Design review: a nanobody against tail tubular protein

The starting design is a 125-residue nanobody (VHH) that the model cannot place on its target, a tail tubular protein, with any confidence. All structures and binding outcomes here are computed, and none is measured.

Target: MASQVQIAKLALQHLGDRYDISDLSEATVEAEQVNLIFEDTRDWLLRQHPWNFAKKYATPAELTGSGTTAVPGNWERMYLYPPDALRMGGIINPLGDDQPAIKFEVARNASDERVILCSVEDAEIFYTARITDPTDFDPEFTMAFSYALASKMAMPLTGERSIAGDLMAEARNHINSAWETDSNEGVEESAPDADWIRARTGVVTNVNTFTATNT

Starting design: QVQLQESGGGLVQAGGSLRLSCAASGRTDSIDLMGWFRQAPGKEREFVAAIMWLLGGTKYVDSVKGRFTISRDNSKNTVYLEMNSLKPEDTAVYYCGAMDNNWWYYNRANAYHYWGQGTQVTVSS

Backbone model:
Amino acid sequence: MASQVQIAKLALQHLGDRYDISDLSEATVEAEQVNLIFEDTRDWLLRQHPWNFAKKYATPAELTGSGTTAVPGNWERMYLYPPDALRMGGIINPLGDDQPAIKFEVARNASDERVILCSVEDAEIFYTARITDPTDFDPEFTMAFSYALASKMAMPLTGERSIAGDLMAEARNHINSAWETDSNEGVEESAPDADWIRARTGVVTNVNTFTATNT
Amino acid sequence: QVQLQESGGGLVQAGGSLRLSCAASGRTDSIDLMGWFRQAPGKEREFVAAIMWLLGGTKYVDSVKGRFTISRDNSKNTVYLEMNSLKPEDTAVYYCGAMDNNWWYYNRANAYHYWGQGTQVTVSS
Repeated sequence: MASQVQIAKLALQHLGDRYDISDLSEATVEAEQVNLIFEDTRDWLLRQHPWNFAKKYATPAELTGSGTTAVPGNWERMYLYPPDALRMGGIINPLGDDQPAIKFEVARNASDERVILCSVEDAEIFYTARITDPTDFDPEFTMAFSYALASKMAMPLTGERSIAGDLMAEARNHINSAWETDSNEGVEESAPDADWIRARTGVVTNVNTFTATNT
Repeated sequence: QVQLQESGGGLVQAGGSLRLSCAASGRTDSIDLMGWFRQAPGKEREFVAAIMWLLGGTKYVDSVKGRFTISRDNSKNTVYLEMNSLKPEDTAVYYCGAMDNNWWYYNRANAYHYWGQGTQVTVSS
């Protein structure tokens, strides 16, 4: 079971055998450096890949027509951006997964609230949520996170700027490995790559470009 | 706005190889993912391969796994599709696309916001 101190120890071991901690509250340079960057690095890494373990569904509160907050542009509806969202994923199409992706925009309204603009009634969304409990981390995320931490601590602890790049490259390798694994387990299973290939009827097949509107 | 330009298509015999390129220009800082699709006459645009713009992770449709390789050169804002062991059924117009959100929908053509003009690939038997 992963813990903050175990992730920190692994990160320090990537820098070399002489780097270690026994407790995040100890008064060492190692503990200070870890504590300085731990949460920011975690959240940054969560935003770098659509991690399945961090994927969350919600029906956000609708703000359409509330107070002085008119719905901008040609959008019909406005929803509150979830407070724990690190990155928007998409809006569930109520007609099914084989339908066109729902258009939306993330913006700030006149009341300076982050909002999701779309034209879907009772929108259900999915997004990358902030996950703070290490026991909920996917193993590939834990490994990538340990390398990202090590990369950011390399200069302050070792004085060797060149190894920071190598450590970040290892983090990217784990992120890319996770994307191949997560994609095989997730939403792409409903993708039309296994569907019968045929001409679509209507507007899409009648234009000379791929950009025929099919929203 | 992002502009995409494909190149590298042509006529090749079955078993042969081609390398397609897709150069991106304009506001490329908003791109999360780029992909290749193909469309045979009378058929819908089919997903072929995708690559994460910054991180380099890849996905392929099953029919091209092991034969096609997608890659990127960030210094040139260019994505490549190396196609080996080509079959007559790979004959199509190949399109490069880019998207700036909805990464979960990497294999849906209507989730891509920008498209190139396409390049013809013809595999003779």

Numbering runs sequentially along each chain, without an antibody scheme. Every change is to the binder, whose CDR loops are its usual binding surface.

Step 1. Asparagine 102 to isoleucine, in CDR3, is made with no reliable contacts known for the asparagine. The predicted interaction with the target is unaffected. The binder still has no dependable placement, and the starting design remains the working design.

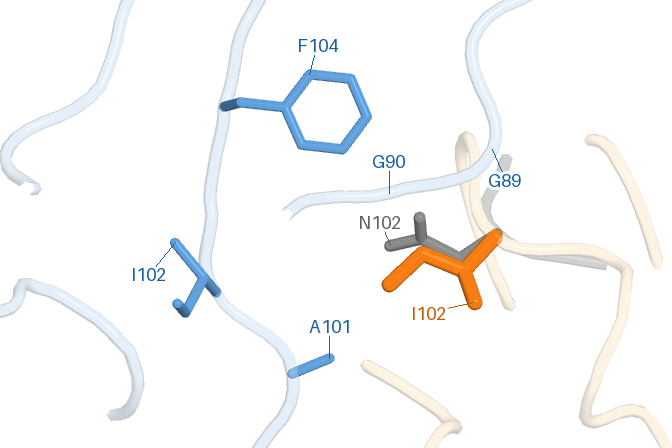
Asparagine 102 to isoleucine near target Gly89, Gly90 and Phe104, with the old side chain gray, the new one orange and target residues blue. The close-ups each come from a single predicted structure, whose polar contacts are dashed; some don't hold up in repeat predictions, and the text doesn't count them.

Step 2. Aspartate 32 to tyrosine replaces a CDR1 charge, also without known contacts, with an aromatic ring. Modelled binding shows parity with the working design. Placement stays uncertain, and the change is dropped.

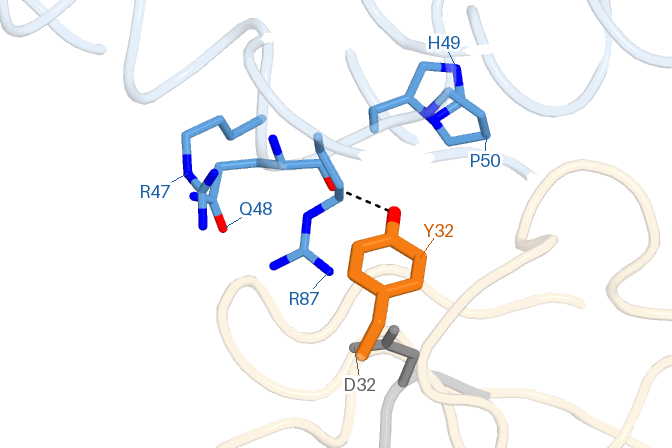
Aspartate 32 to tyrosine, with target Gln48, His49, Pro50 and Arg87.

Step 3. Methionine 52 to arginine in CDR2 comes with tyrosine 106 to phenylalanine in CDR3; neither old residue has a trustworthy position on the target. This binder is a stronger predicted hit and becomes the working design. It now has a credible pose, in which Arg52 hydrogen-bonds to the backbone of target Gln48, and both Arg52 and Phe106 rest against target Trp179. Covering that tryptophan probably helps anchor the loops, though the credit cannot be divided between the changes.

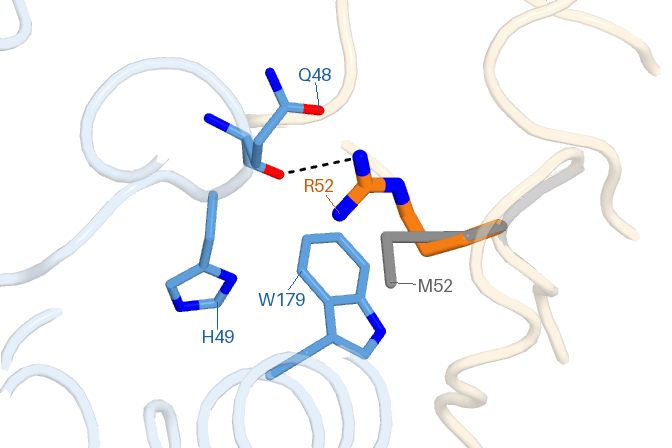
Methionine 52 to arginine, with target Gln48, His49 and Trp179 and the old binder laid onto the new pose.

Step 4. Asparagine 102 to isoleucine is tried on this background, where the asparagine only grazes target Gly89 and Phe104. The computed interaction is essentially unchanged, so the change is not kept. Ile102 meets target Pro50 as the binder repositions. Binder Trp103 leaves target His49 and gains Gly89, while binder Asn110 reaches target Asp98 and Gln99. The rearrangement seems to trade contacts without net benefit.

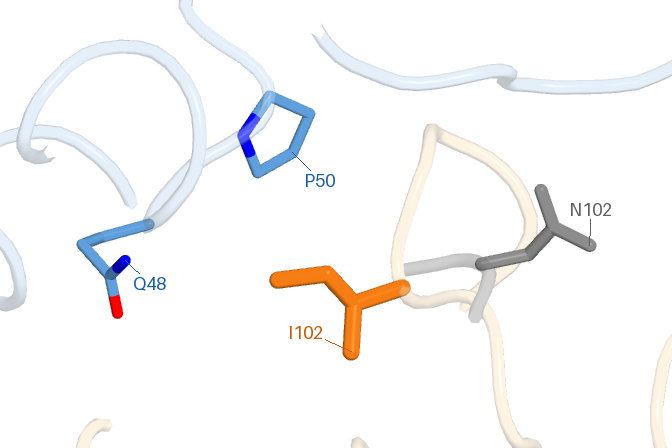
Asparagine 102 to isoleucine, with target Gln48 and Pro50 and the old binder superposed on the new pose.

Step 5. Tyrosine 105 to arginine replaces a CDR3 ring that lies against target Phe126 and Ala191 and hydrogen-bonds to the Ala191 backbone. The predicted result is parity, and the tyrosine stays. In an altered pose, Arg105 forms a salt bridge with target Asp97, which may offset the lost ring contacts.

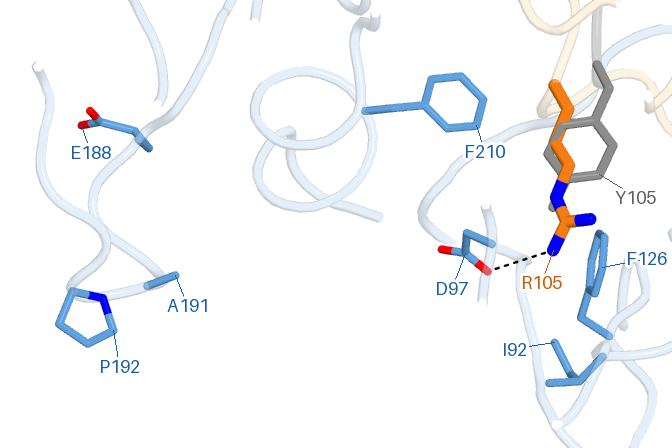
Tyrosine 105 to arginine, with target Asp97, Phe126 and Ala191.

Step 6. Glycine 57 to tyrosine adds a large side chain in CDR2, where the glycine backbone hydrogen-bonds to target Asn176. This binder is a far weaker predicted hit and is discarded. The model can no longer place it reliably. The loop may run too close to the target helix to admit a side chain, or may need a backbone shape that favors glycine.

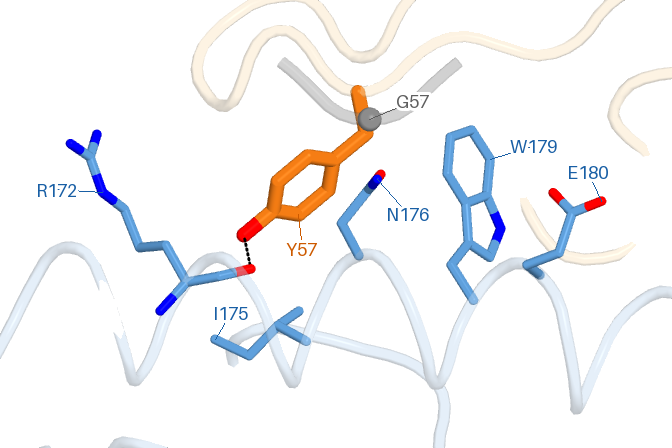
Glycine 57 to tyrosine, with target Asn176, Trp179 and Glu180.

Step 7. Leucine 33 to isoleucine in CDR1 is paired with alanine 111 to proline in CDR3. The leucine touches target Trp179, and the alanine has no lasting contact. The modelled interaction is unaffected, and neither change is kept. Despite some movement, Ile33 still meets Trp179 and Pro111 stays clear of the target, suggesting that either aliphatic residue serves at 33.

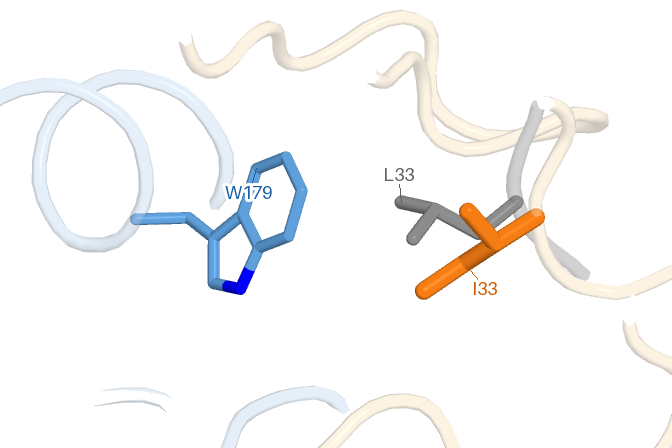
Leucine 33 to isoleucine beside target Trp179.

Step 8. Arginine 52 to lysine comes with aspartate 100 to leucine in CDR3. The arginine bonds to the target Gln48 backbone and leans on Trp179; the aspartate has no persistent partner. Predicted binding is level with the working design, which stands. Lys52 keeps Trp179 and hydrogen-bonds to target His49, so a long, basic side chain may be what counts. Leu100 finds no partner. The pose adjusts, and binder Gly57 loses its bond to target Asn176 while binder Leu55 gains target Gln48 and Ile175.

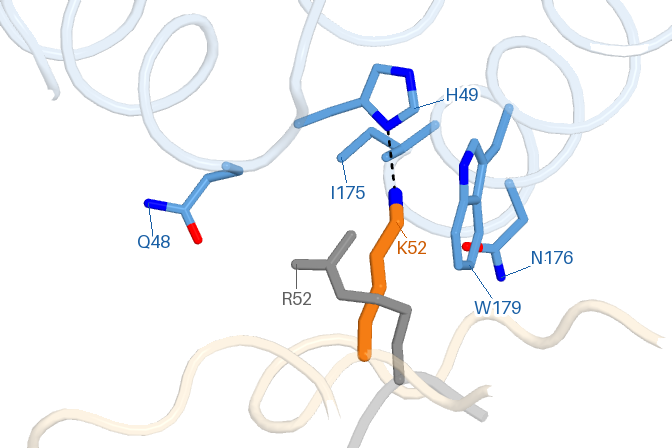
Arginine 52 to lysine, with target Gln48, His49 and Trp179.

Step 9. Arginine 108 to proline removes a CDR3 residue that hydrogen-bonds to the backbone of target Asp97. The variant is a comparable predicted hit and is not adopted. Pro108 only brushes target Thr205, and in the adjusted pose binder Arg52 gains a bond to target His49. The lost bond appears replaceable.

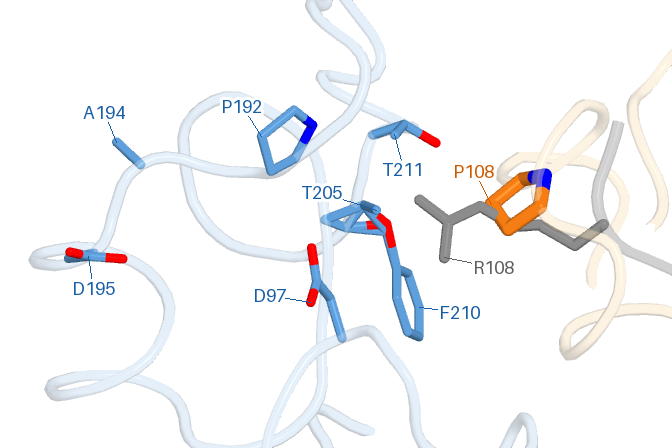
Arginine 108 to proline, with target Asp97 and Thr205.

Step 10. Histidine 113 to phenylalanine alters a CDR3 residue with no consistent target contact. The computed interaction holds steady, and the histidine is retained. With the binder reseated, Phe113 touches target Lys103 and framework Glu44 touches target Pro192. These contacts are probably too peripheral to matter.

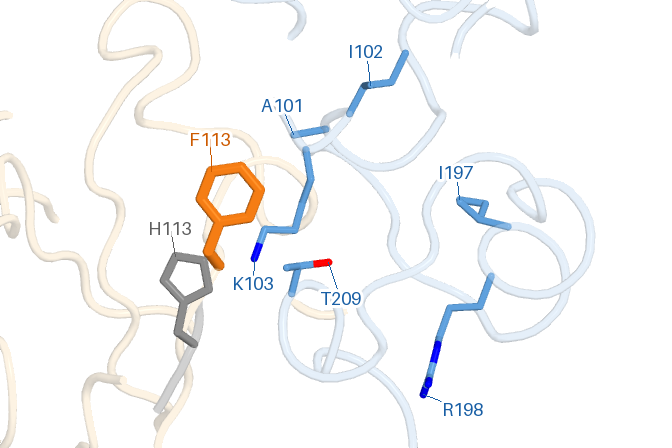
Histidine 113 to phenylalanine, with target Lys103 and Arg198.

Step 11. Leucine 55 to asparagine and threonine 58 to proline both fall in CDR2. The leucine lies against target Arg172 and bonds through its backbone to Asn176; the threonine bonds to target Glu180 through both backbone and side chain. Predicted binding shows a loss, and the pair is dropped. No reliable pose remains. Proline lacks threonine's hydroxyl and backbone NH, and asparagine offers less nonpolar surface than leucine, so either could be responsible.

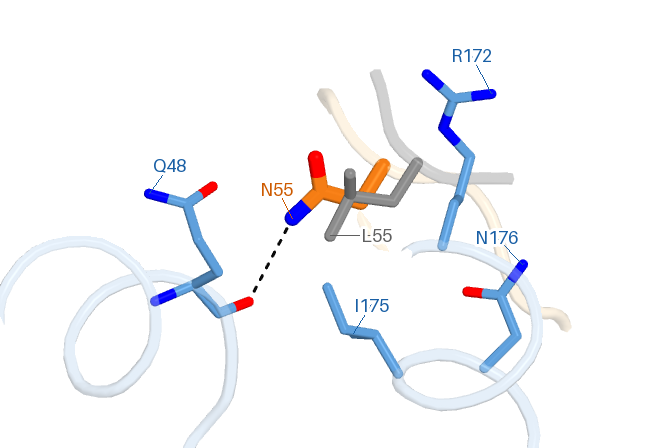
Leucine 55 to asparagine, with target Arg172, Ile175 and Asn176.

Step 12. Glycine 57 to asparagine puts a small polar side chain where the backbone bonds to target Asn176. This is a far weaker predicted hit, so glycine stays. Placement again becomes unreliable. Since both tyrosine and asparagine fare badly, and step 8 loses the bond without net cost, tight space or backbone geometry is the likelier constraint.

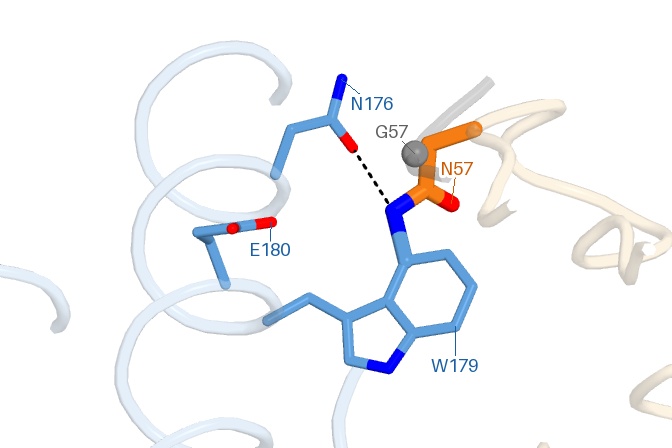
Glycine 57 to asparagine, with target Asn176, Trp179 and Glu180.

Step 13. Tyrosine 114 to phenylalanine removes a hydroxyl from a CDR3 residue that has no regular target partner. The predicted interaction is unaffected, and the change is left behind. Phe114 is likewise unengaged, which probably explains the result, although a shift lets binder Asn101 hydrogen-bond to target Arg87.

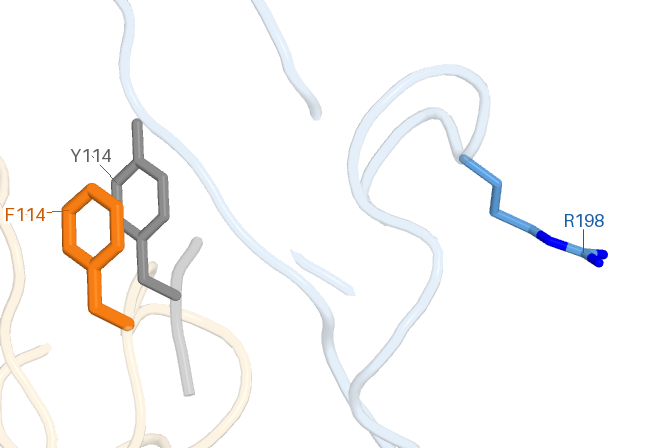
Tyrosine 114 to phenylalanine, with target Arg198.

Step 14. Tryptophan 103 to threonine shrinks a CDR3 residue that covers target Gln48, His49, Pro50 and Arg87. Modelled binding shows a gain, and this becomes the working design. Thr103 itself only skims Pro50, but the binder resettles: its Asn102 now lies against target Pro50, and its Trp104 hydrogen-bonds to target Asn52 and the Pro50 backbone. The bulky ring at 103 may have been keeping its neighbors from better positions.

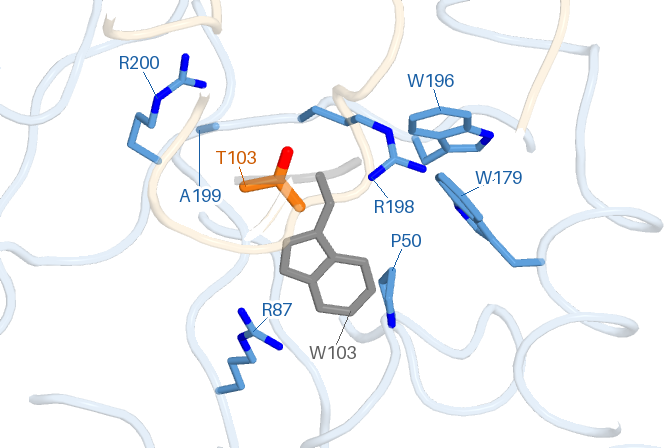
Tryptophan 103 to threonine, with target Pro50, Arg87 and Trp179.

Step 15. Tyrosine 105 to lysine replaces a ring that now rests against target Arg198. The variant is a weaker predicted hit and is set aside. The binder moves, and Lys105 touches target Phe126 without the salt bridge arginine made in step 5. It may give up the ring with too little in return, though the backgrounds also differ.

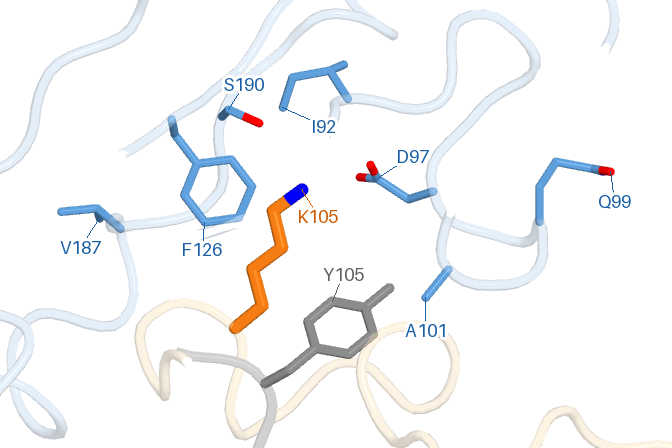
Tyrosine 105 to lysine, with target Asp97 and Phe126.

Step 16. Asparagine 102 to isoleucine is made with the asparagine now against target Pro50 and its backbone bonded to target Arg87. The predicted interaction benefits greatly, and this becomes the working design. Ile102 keeps those contacts and adds target Trp179. As the pose adjusts, binder Trp104 gains target Tyr127 and Thr128, and binder Lys59 bonds to the target Asp182 backbone. Only Thr103 distinguishes this variant from that of step 4, so the smaller neighbor apparently lets isoleucine fill the nonpolar space between Pro50 and Trp179.

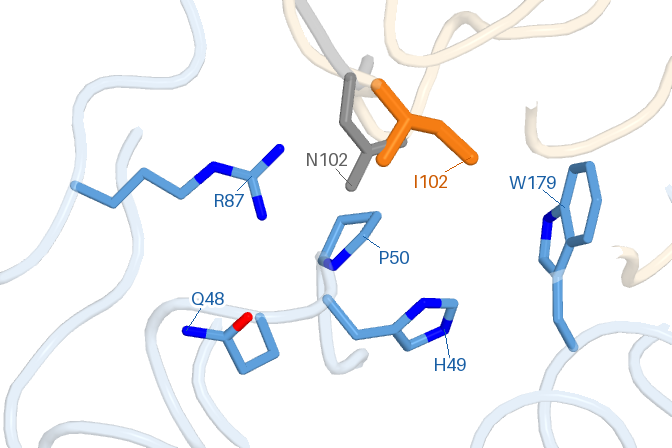
Asparagine 102 to isoleucine, with target Pro50, Arg87 and Trp179.

Step 17. Threonine 103 to tyrosine comes with tryptophan 104 to tyrosine. The threonine touches target Gly89. The tryptophan contacts target Pro50, Trp51, Lys55, Phe126, Tyr127 and Thr128, and hydrogen-bonds to Asn52 and the Pro50 backbone. Computed binding shows a large loss, and both changes are dropped. In the displaced pose, Tyr103 touches Gly89 and Phe126, Tyr104 keeps only Lys55, and binder Ile102 loses its bond to target Arg87. Losing the tryptophan's fit and restoring bulk at 103 are both plausible causes.

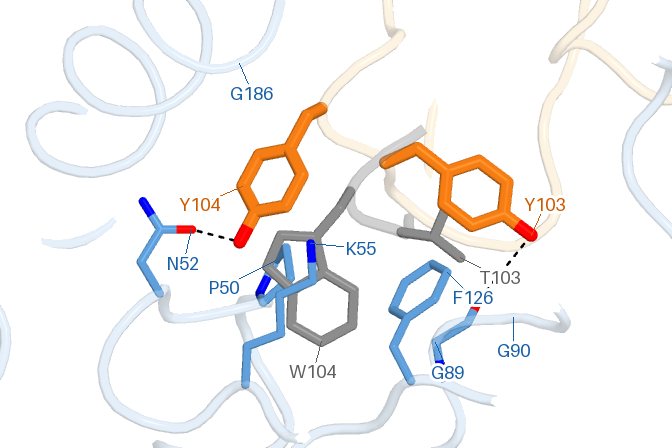
Tryptophan 104 to tyrosine and threonine 103 to tyrosine, with target Pro50, Asn52, Lys55, Gly89 and Phe126.

The best design is that of step 16, carrying Arg52, Ile102, Thr103 and Phe106. It is predicted to bind far better than the start, with moderate confidence in the modelled interface.

Final design: QVQLQESGGGLVQAGGSLRLSCAASGRTDSIDLMGWFRQAPGKEREFVAAIRWLLGGTKYVDSVKGRFTISRDNSKNTVYLEMNSLKPEDTAVYYCGAMDNITWYFNRANAYHYWGQGTQVTVSS

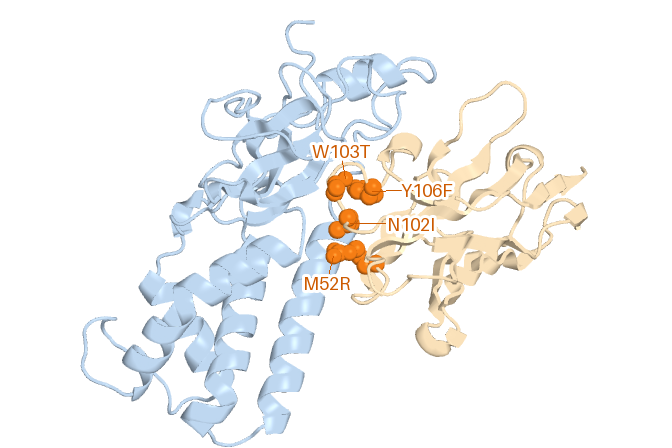
The final complex, with the target pale blue, the binder pale orange and side chains that differ from the start as orange spheres.

The predictions favor a binder that surrounds target Trp179 and engages the loop around target Pro50. Trp179 is covered by an aliphatic residue at binder position 33, a long basic one at 52 that also hydrogen-bonds to target Gln48 or His49, and binder Lys59, Ile102 and Phe106. In CDR3, the favored arrangement is nonpolar isoleucine at 102, small threonine at 103 and tryptophan at 104, reaching from target Pro50 to the strand at Phe126 through Thr128. In CDR2, Gly57 is best preserved, along with Leu55 and Thr58, whose backbones bond to the target helix at Asn176 and Glu180.

The predictions disfavor side chains at 57, bulk at 103, lysine at 105, and the paired replacements tried at 55 and 58 and at 103 and 104. The changes tried at 100, 108, 111, 113 and 114 offer no modelled gain. A neutral change is worth retesting once a neighbor has changed, as position 102 shows.